# Stepwise changes to a minibinder for a MarR family regulator

The target is a MarR family transcriptional regulator from Gammaproteobacteria.

Target sequence: MDNRLFFLINMVQRRMFNYADKACEEQLNASVSQMSALLYIAQHPGCFQKEIAAALALNKPAVTGLLGRMESNGLIQRTPSTEDARAMCLYPTESGNAKVEAIKPMITDLNLLIAEGFSDAEIKVVLRFLNTMMQRF

Starting design, a 66-residue minibinder: SKSLSESLKESLQEMLHFYFFMMAMAIDEARRNGASDEEIEEIRKTFEKTLKKFRKKIKKLLEKSQ

In silico complex, binder last:
Amino acid sequence: MDNRLFFLINMVQRRMFNYADKACEEQLNASVSQMSALLYIAQHPGCFQKEIAAALALNKPAVTGLLGRMESNGLIQRTPSTEDARAMCLYPTESGNAKVEAIKPMITDLNLLIAEGFSDAEIKVVLRFLNTMMQRF
Amino acid sequence: SKSLSESLKESLQEMLHFYFFMMAMAIDEARRNGASDEEIEEIRKTFEKTLKKFRKKIKKLLEKSQ
């Protein structure tokens, strides 16, 4: 067995992250982190900033900076909470919802790129391998 | 300068955010292929198991670096 399997899987993951992050910046004017937070907010309208911090494992300065950039990009709007004086209720904007919809063709393009040059049978083997790894670890 | 512990924390956070993004992509692909709400929830639960492990590990590092 090629001893590089573990190394290559980890290196590919980092390359795919960098590719996805660049694609999000170029096509959506948003980072992968911003899109992740936006997806959470779109699924949980009115959620608190502390929920984003917990979901994305960010400390207070980091989540504050992330949400500030998202608001500046017109992706979310914030309303003070009466329940927690330090909490902001978060909602997607119309522009934010449009970016959530734009993810669909980006996912399609990424999957097409990953599978390019391989037969359906070869991809089925890769999927079985990856799904097995998901259970084994 | 940035410590090794802070570099590890940031790397784990990037992996968490990318993994969360990947879950959303897997769910969207499943929906486009006609998956039921129950099948979608199964995918979500599978990813959430790993996401919870990442959150716990990163939370410990955040508490150490405070």
């Amino acid at each position: 067995m090629d001893n590089r399997l573990f190394f290559l899987i980890n290196m590919v993951q980092r390359r795919m992250f960098n590719y996805a992050d660049k694609a999000c910046e170029e096509q959506l004017n948003a980072s992968v982190s911003q899109m992740s937070a936006l997806l959470y907010i779109a699924q949980h309208p009115g959620c608190f900033q502390k929920e984003i911090a917990a979901a994305l494992a960010l400390n207070k300065p980091a989540v504050t900076g992330l949400l500030g950039r998202m608001e500046s990009n017109g992706l979310i709007q914030r309303t003070p909470s009466t329940e927690d004086a330090r909490a902001m209720c978060l909602y997607p904007t119309e522009s934010g919802n449009a970016k959530v919809e734009a993810i669909k063709p980006m996912i399609t393009d990424l999957n097409l790129l990953i599978a390019e040059g391989f037969s359906d049978a070869e991809i089925k083997v890769v999927l079985r391998f990856l799904n097995t790894m998901m259970q084994r670890f | 300068s940035k410590s090794l512990s802070e570099s590890l924390k940031e790397s784990l956070q990037e992996m968490l955010h990318f993994y969360f993004f990947m879950m959303a992509m897997a769910i969207d692909e499943a929906r486009r292929n006609g998956a039921s709400d129950e099948e979608i929830e199964e995918i979500r639960k599978t990813f959430e198991k790993t996401l919870k492990k990442f959150r716990k590990k990163i939370k410990k590092l955040l508490e150490k670096s405070q």

All structures and binding outcomes here are computed predictions, not assay results.

## Step 1: E14Y, D28L and R55W

The E14Y, D28L and R55W variant is predicted to interact more weakly than the starting design, which remains the working design. Originally, binder E14 rests against target F17, D28 lies along target K104, and R55 hydrogen-bonds to the backbone of target A55. The variant cannot be placed reliably on the target, so its contacts offer no explanation.

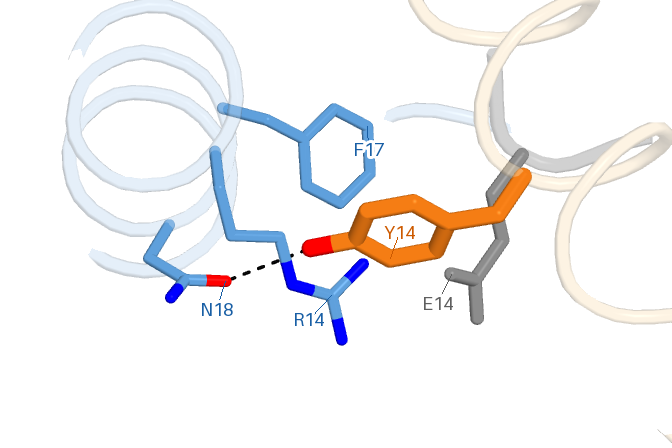
E14Y beside target R14, F17 and N18, with the old side chain gray, the new one orange and target residues blue. Each close-up shows one of several predicted models, with close polar atoms joined by dashes; a bond that most other predictions lack is treated as absent in the text.

## Step 2: Q13I

Q13I likely makes the binder neither tighter nor looser, and is not kept. Glutamine in the binder's first helix hydrogen-bonds to the backbone of target loop residue A57. Isoleucine cannot do this and only grazes target L56 and L58. Either the bond is dispensable or shifts elsewhere compensate, such as binder F18 leaving target M16 for A20 and V32.

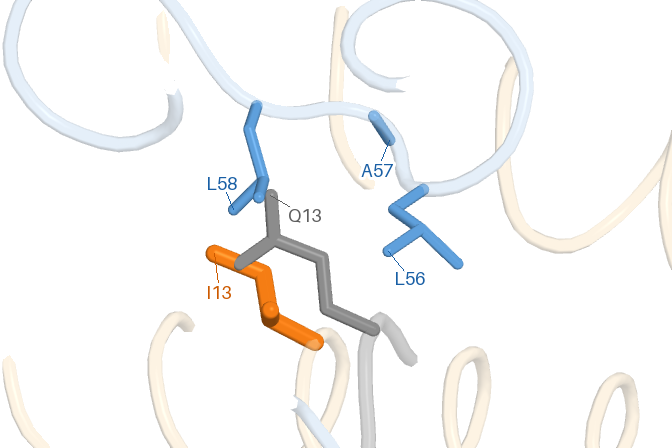
Q13I with target L56, A57 and L58.

## Step 3: H17Y, F21Y and A24L

Should H17Y, F21Y and A24L be made, recognition of the target is expected to stay about level, so they are dropped. Binder Y17 loses histidine's hydrogen bonds to target S33 and the L56 backbone but reaches F17 and V32. Binder Y21 bonds to the backbone of target V32, and L24 extends to target K104. These gains and losses may cancel.

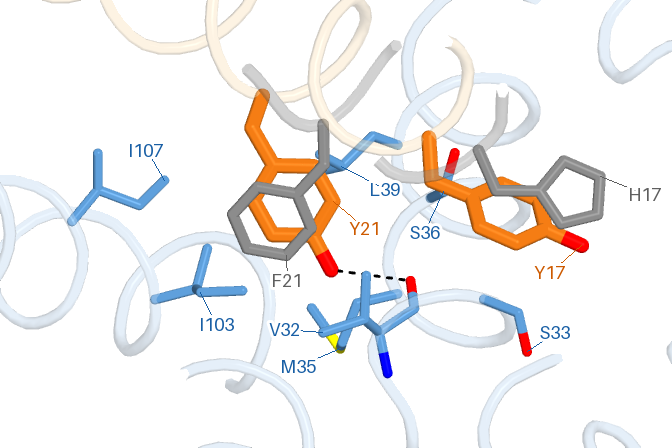
F21Y and H17Y among target V32, S33, M35, S36, L39, I103 and I107.

## Step 4: F21M

The F21M variant's interaction is predicted to gain strength, and it becomes the working design. Phenylalanine sits among target C24, V32, M35 and I103. Methionine keeps most of these neighbors, trading M35 for L39. Its flexible chain plausibly fits this hydrophobic pocket better than a rigid ring.

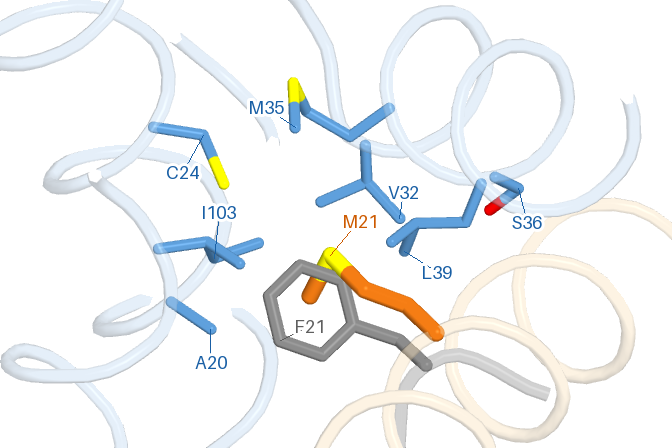
F21M among target C24, V32, M35, L39 and I103.

## Step 5: F20M and I58L

F20M and I58L likely make a looser binder, and are discarded. Binder residue 20 moves from target S36 and L39 toward A55 and L56, keeping Y40. On the second helix, binder L58 meets target A57 as isoleucine did. The shift at position 20 is more visible, but either change could be responsible.

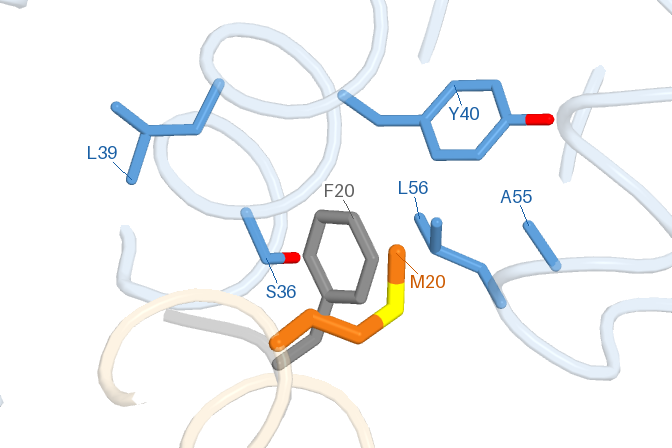
F20M with target S36, L39, Y40, A55 and L56.

## Step 6: Q13K and L16V

With Q13K and L16V, predicted recognition deteriorates sharply, and the working design stands. No dependable bound arrangement emerges. Beforehand, binder Q13 bonds to the backbone of target A57, while L16 covers target L56 and A57. Since position 13 tolerated isoleucine, shortening L16 is a reasonable suspect, though the new lysine may also matter.

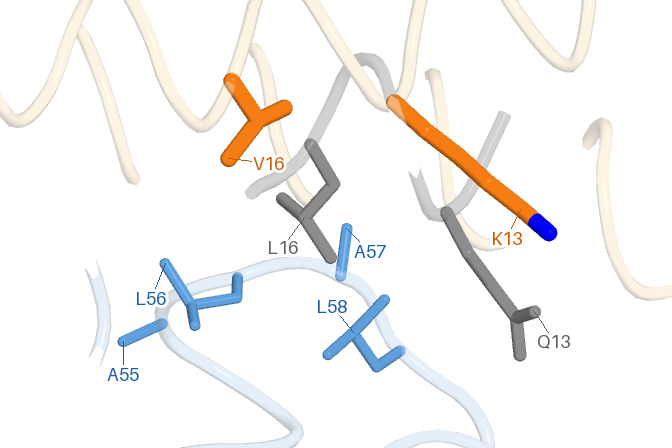
L16V and Q13K near target A55, L56, A57 and L58.

## Step 7: S3A, F20I and D28L

The variant carrying S3A, F20I and D28L gains predicted strength, and all three are carried forward. Binder position 3 has no lasting target contact either way. Binder I20 keeps target S36 and exchanges L39 and Y40 for L56. Binder L28 gives up a salt bridge to target K104 and just brushes V100. A compact, branched residue may suit position 20, but its contribution is not isolated.

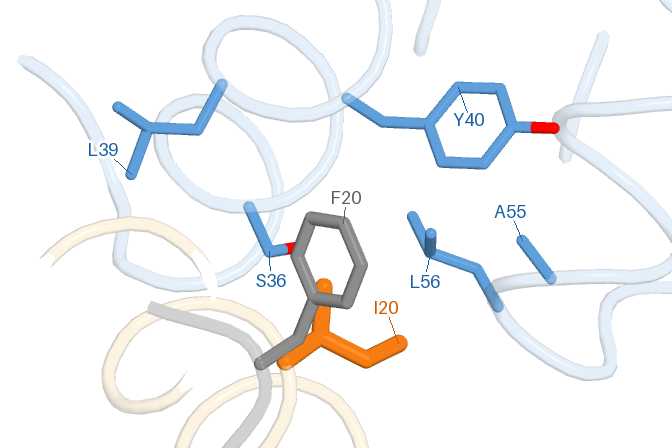
F20I with target S36, L39, Y40, A55 and L56.

## Step 8: R32N and L62N

R32N and L62N likely leave binding much as it is, and are not adopted. Binder R32 forms a salt bridge with target E101 but sits near the like-charged K104. Asparagine removes both attraction and repulsion, which may balance. Binder N62 loses only faint contact with target A57 and N59.

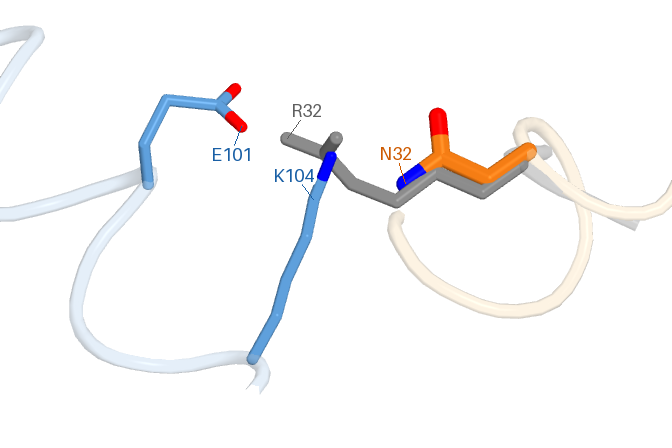
R32N with target E101 and K104.

## Step 9: F18V, L28K, R32M and R55K

Should F18V, L28K, R32M and R55K be made, recognition is expected to deteriorate greatly, so none is kept. Binder V18 still touches target F17 but no longer A20. Binder K28 takes over the salt bridge to target E101 as M32 disengages, and K55 loses arginine's bond to the target A55 backbone. Binder M21 also leaves target C24, suggesting a less well seated helix.

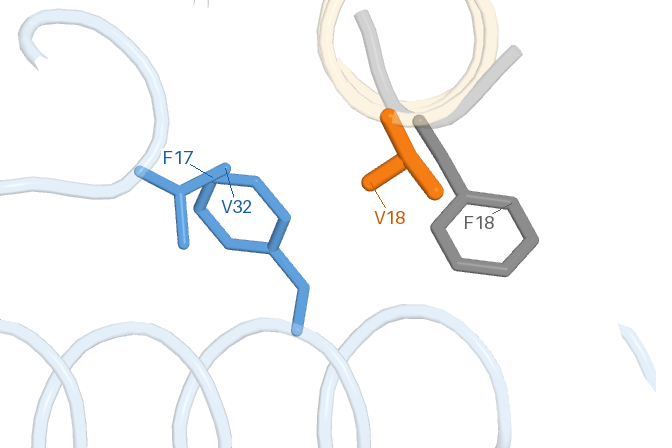
F18V near target F17 and V32, with the old binder laid onto the new pose.

## Step 10: L28V

The L28V variant keeps about the same predicted strength, so leucine stays. Valine meets target K104 and I107 where leucine only skimmed V100, while binder R31 loses a hydrogen bond to target Q43. Either aliphatic side chain seems acceptable here.

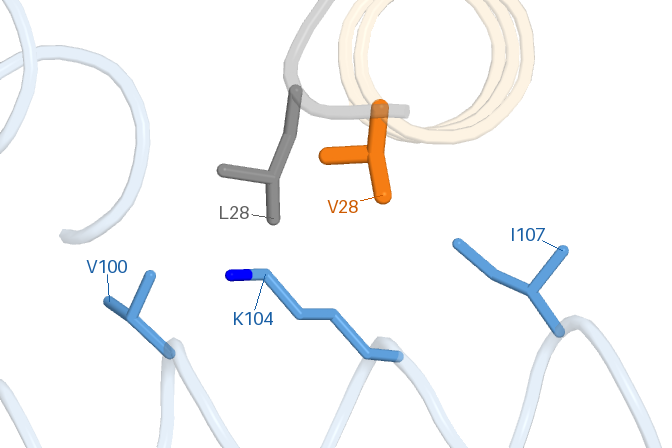
L28V with target V100, K104 and I107.

## Step 11: F18Y and R32D

F18Y and R32D likely make a tighter binder, and both enter the working design. Binder Y18 lies against target F17 and A20, just as phenylalanine did. Binder D32 gives up the bridge to target E101 but turns repulsion from K104 into a salt bridge. That charge match is the likelier explanation, although the changes are not tested separately.

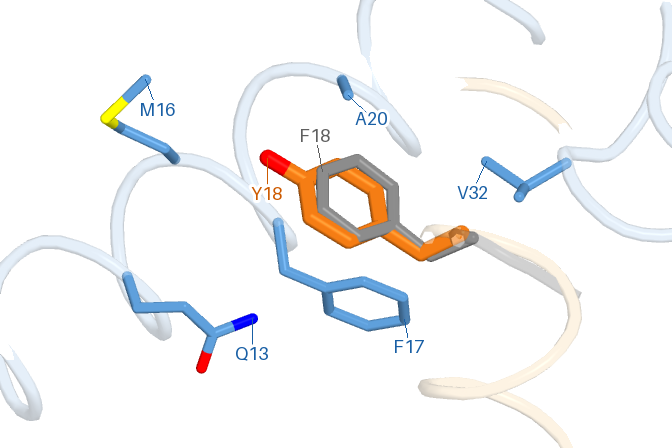
F18Y among target Q13, M16, F17, A20 and V32.

## Step 12: Q13E, E29Y, R55A and L62R

With Q13E, E29Y, R55A and L62R, recognition is predicted to deteriorate, and the set is dropped. Binder E13 and A55 lose hydrogen bonds to the backbones of target A57 and A55, respectively. Binder R62 supplies a new bond to that A57 backbone and Y29 leans on target I107, but these apparently do not make up the difference.

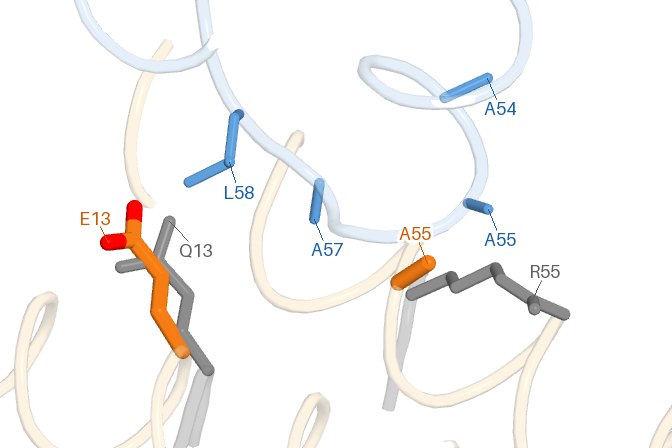
R55A and Q13E near target A54, A55, A57 and L58.

## Step 13: Q13N, H17F and D32G

The Q13N, H17F and D32G variant loses much of its predicted strength and is set aside. Binder N13 bonds to the backbone of target L56 instead of A57. Binder F17 cannot make histidine's side-chain hydrogen bonds, and G32 abandons target K104 and may destabilize the helix. Tyrosine at 17 lost the same bonds in step 3 without a net penalty, so their loss alone may not explain this.

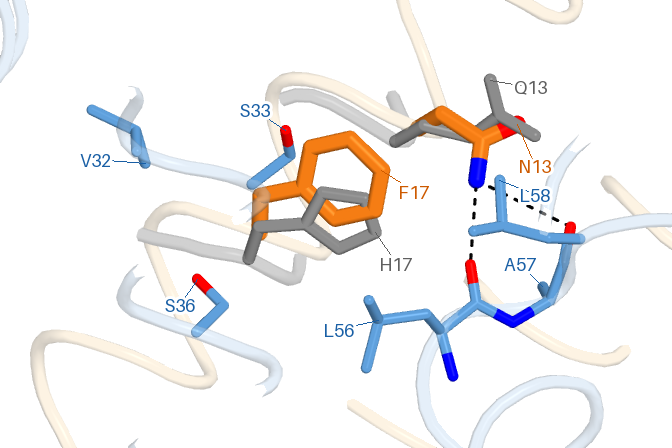
H17F and Q13N with target S33, S36, L56, A57 and L58.

## Step 14: S11N, Y18F and M25V

S11N, Y18F and M25V likely make the binder neither tighter nor looser, and are not retained. Binder N11 comes just within reach of target R14, and F18 preserves the ring's contacts with target F17 and A20. Binder V25 keeps target I103 and I107 and adds K104, while D32 fits less closely against that lysine. The interface is largely conserved.

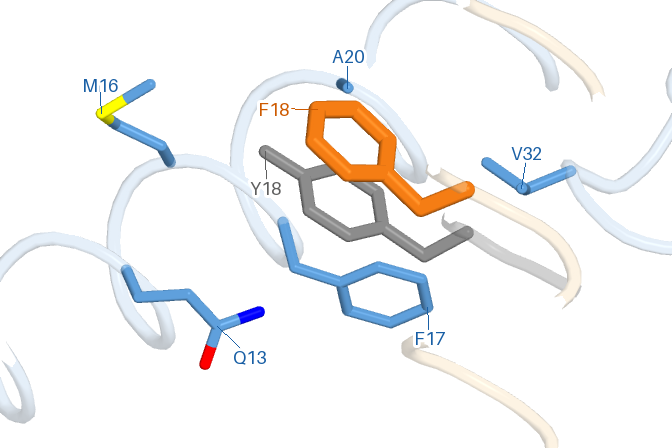
Y18F among target Q13, M16, F17, A20 and V32.

## Step 15: S7A

Should S7A be made, recognition is expected to continue essentially unaltered, so serine stays. Neither side chain makes persistent contact with the target, which fits the lack of effect.

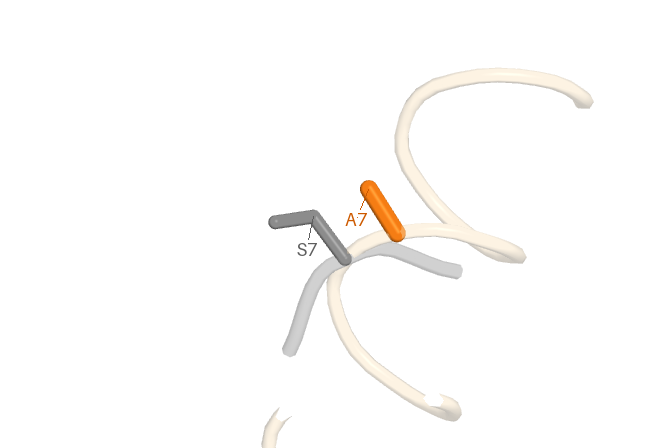
S7A, with no target residue close enough to be drawn.

## Step 16: L16Q, M25F and D32N

The L16Q, M25F and D32N variant is predicted to interact far more weakly and is rejected. It has no trustworthy placement, leaving only the old contacts to reason from. Polar glutamine replaces the leucine against target L56 and A57, a bulky ring replaces the methionine beside target I103 and I107, and the charge pairing with target K104 disappears. Any could contribute, though step 6 also points to binder L16.

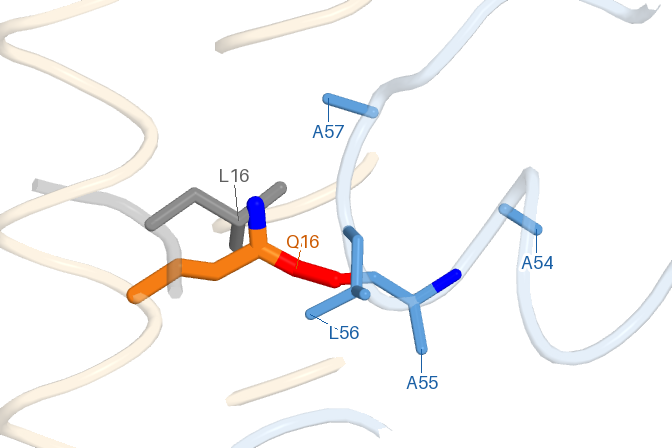
L16Q near target A54, A55, L56 and A57.

## Step 17: Y18F, M25V, E29L and E63D

Y18F, M25V, E29L and E63D likely make a tighter binder, and all are kept. Binder F18 and V25 retain their predecessors' partners, and position 63 stays off the interface. Binder L29 lies against target K104, whereas glutamate only grazed I107 and N111. Because Y18F and M25V gave no net gain in step 14, leucine covering the lysine's hydrocarbon stem is a plausible but unproven cause.

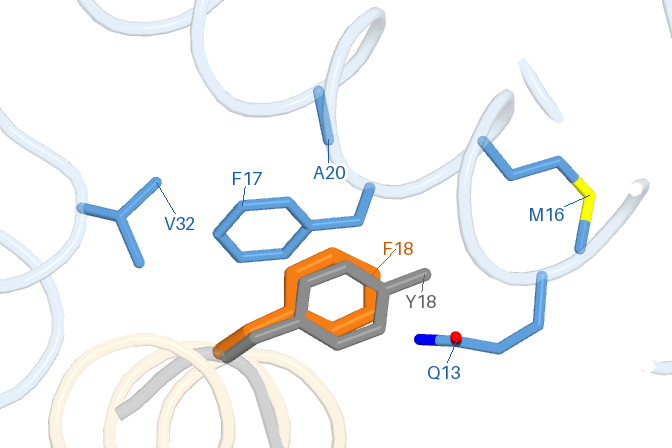
Y18F with target Q13, M16, F17, A20 and V32.

## The final design

Step 17 gives the best design overall, with a confidently modelled interface and far stronger predicted binding than the start. It carries S3A, F20I, F21M, M25V, D28L, E29L, R32D and E63D.

Final sequence: SKALSESLKESLQEMLHFYIMMMAVAILLARDNGASDEEIEEIRKTFEKTLKKFRKKIKKLLDKSQ

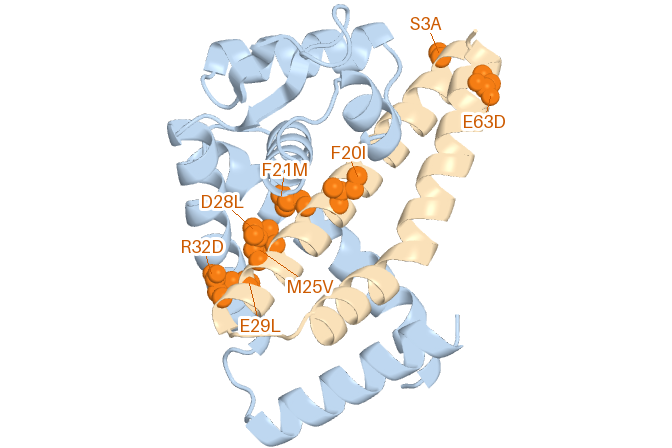
The final complex, with the target pale blue, the binder pale orange and side chains that differ from the start as orange spheres.

## What this target wants from a binder

The predictions favor a helix laying hydrophobic side chains along the target. The clearest preference is binder M21 in the pocket of target C24, V32, M35, L39 and I103. Around it, they favor an aromatic ring at binder position 18 against target F17 and A20, isoleucine at 20, and valine or methionine at 25 beside target I103 and I107. Near target K104, they favor aliphatic residues at binder 28 and 29 and aspartate at 32.

Around target A55 to L58, the favored design keeps binder L16 for nonpolar contact, and H17 and R55 for hydrogen bonds to the backbone, with H17 also bonding to target S33. Binder Q13 adds another backbone bond, but isoleucine does about as well.

The predictions argue against replacing binder L16 or R55, shrinking the ring at 18, or removing the charge of D32. Each occurs only in variants with weaker predicted binding, but always alongside other changes, so these cautions are inferences.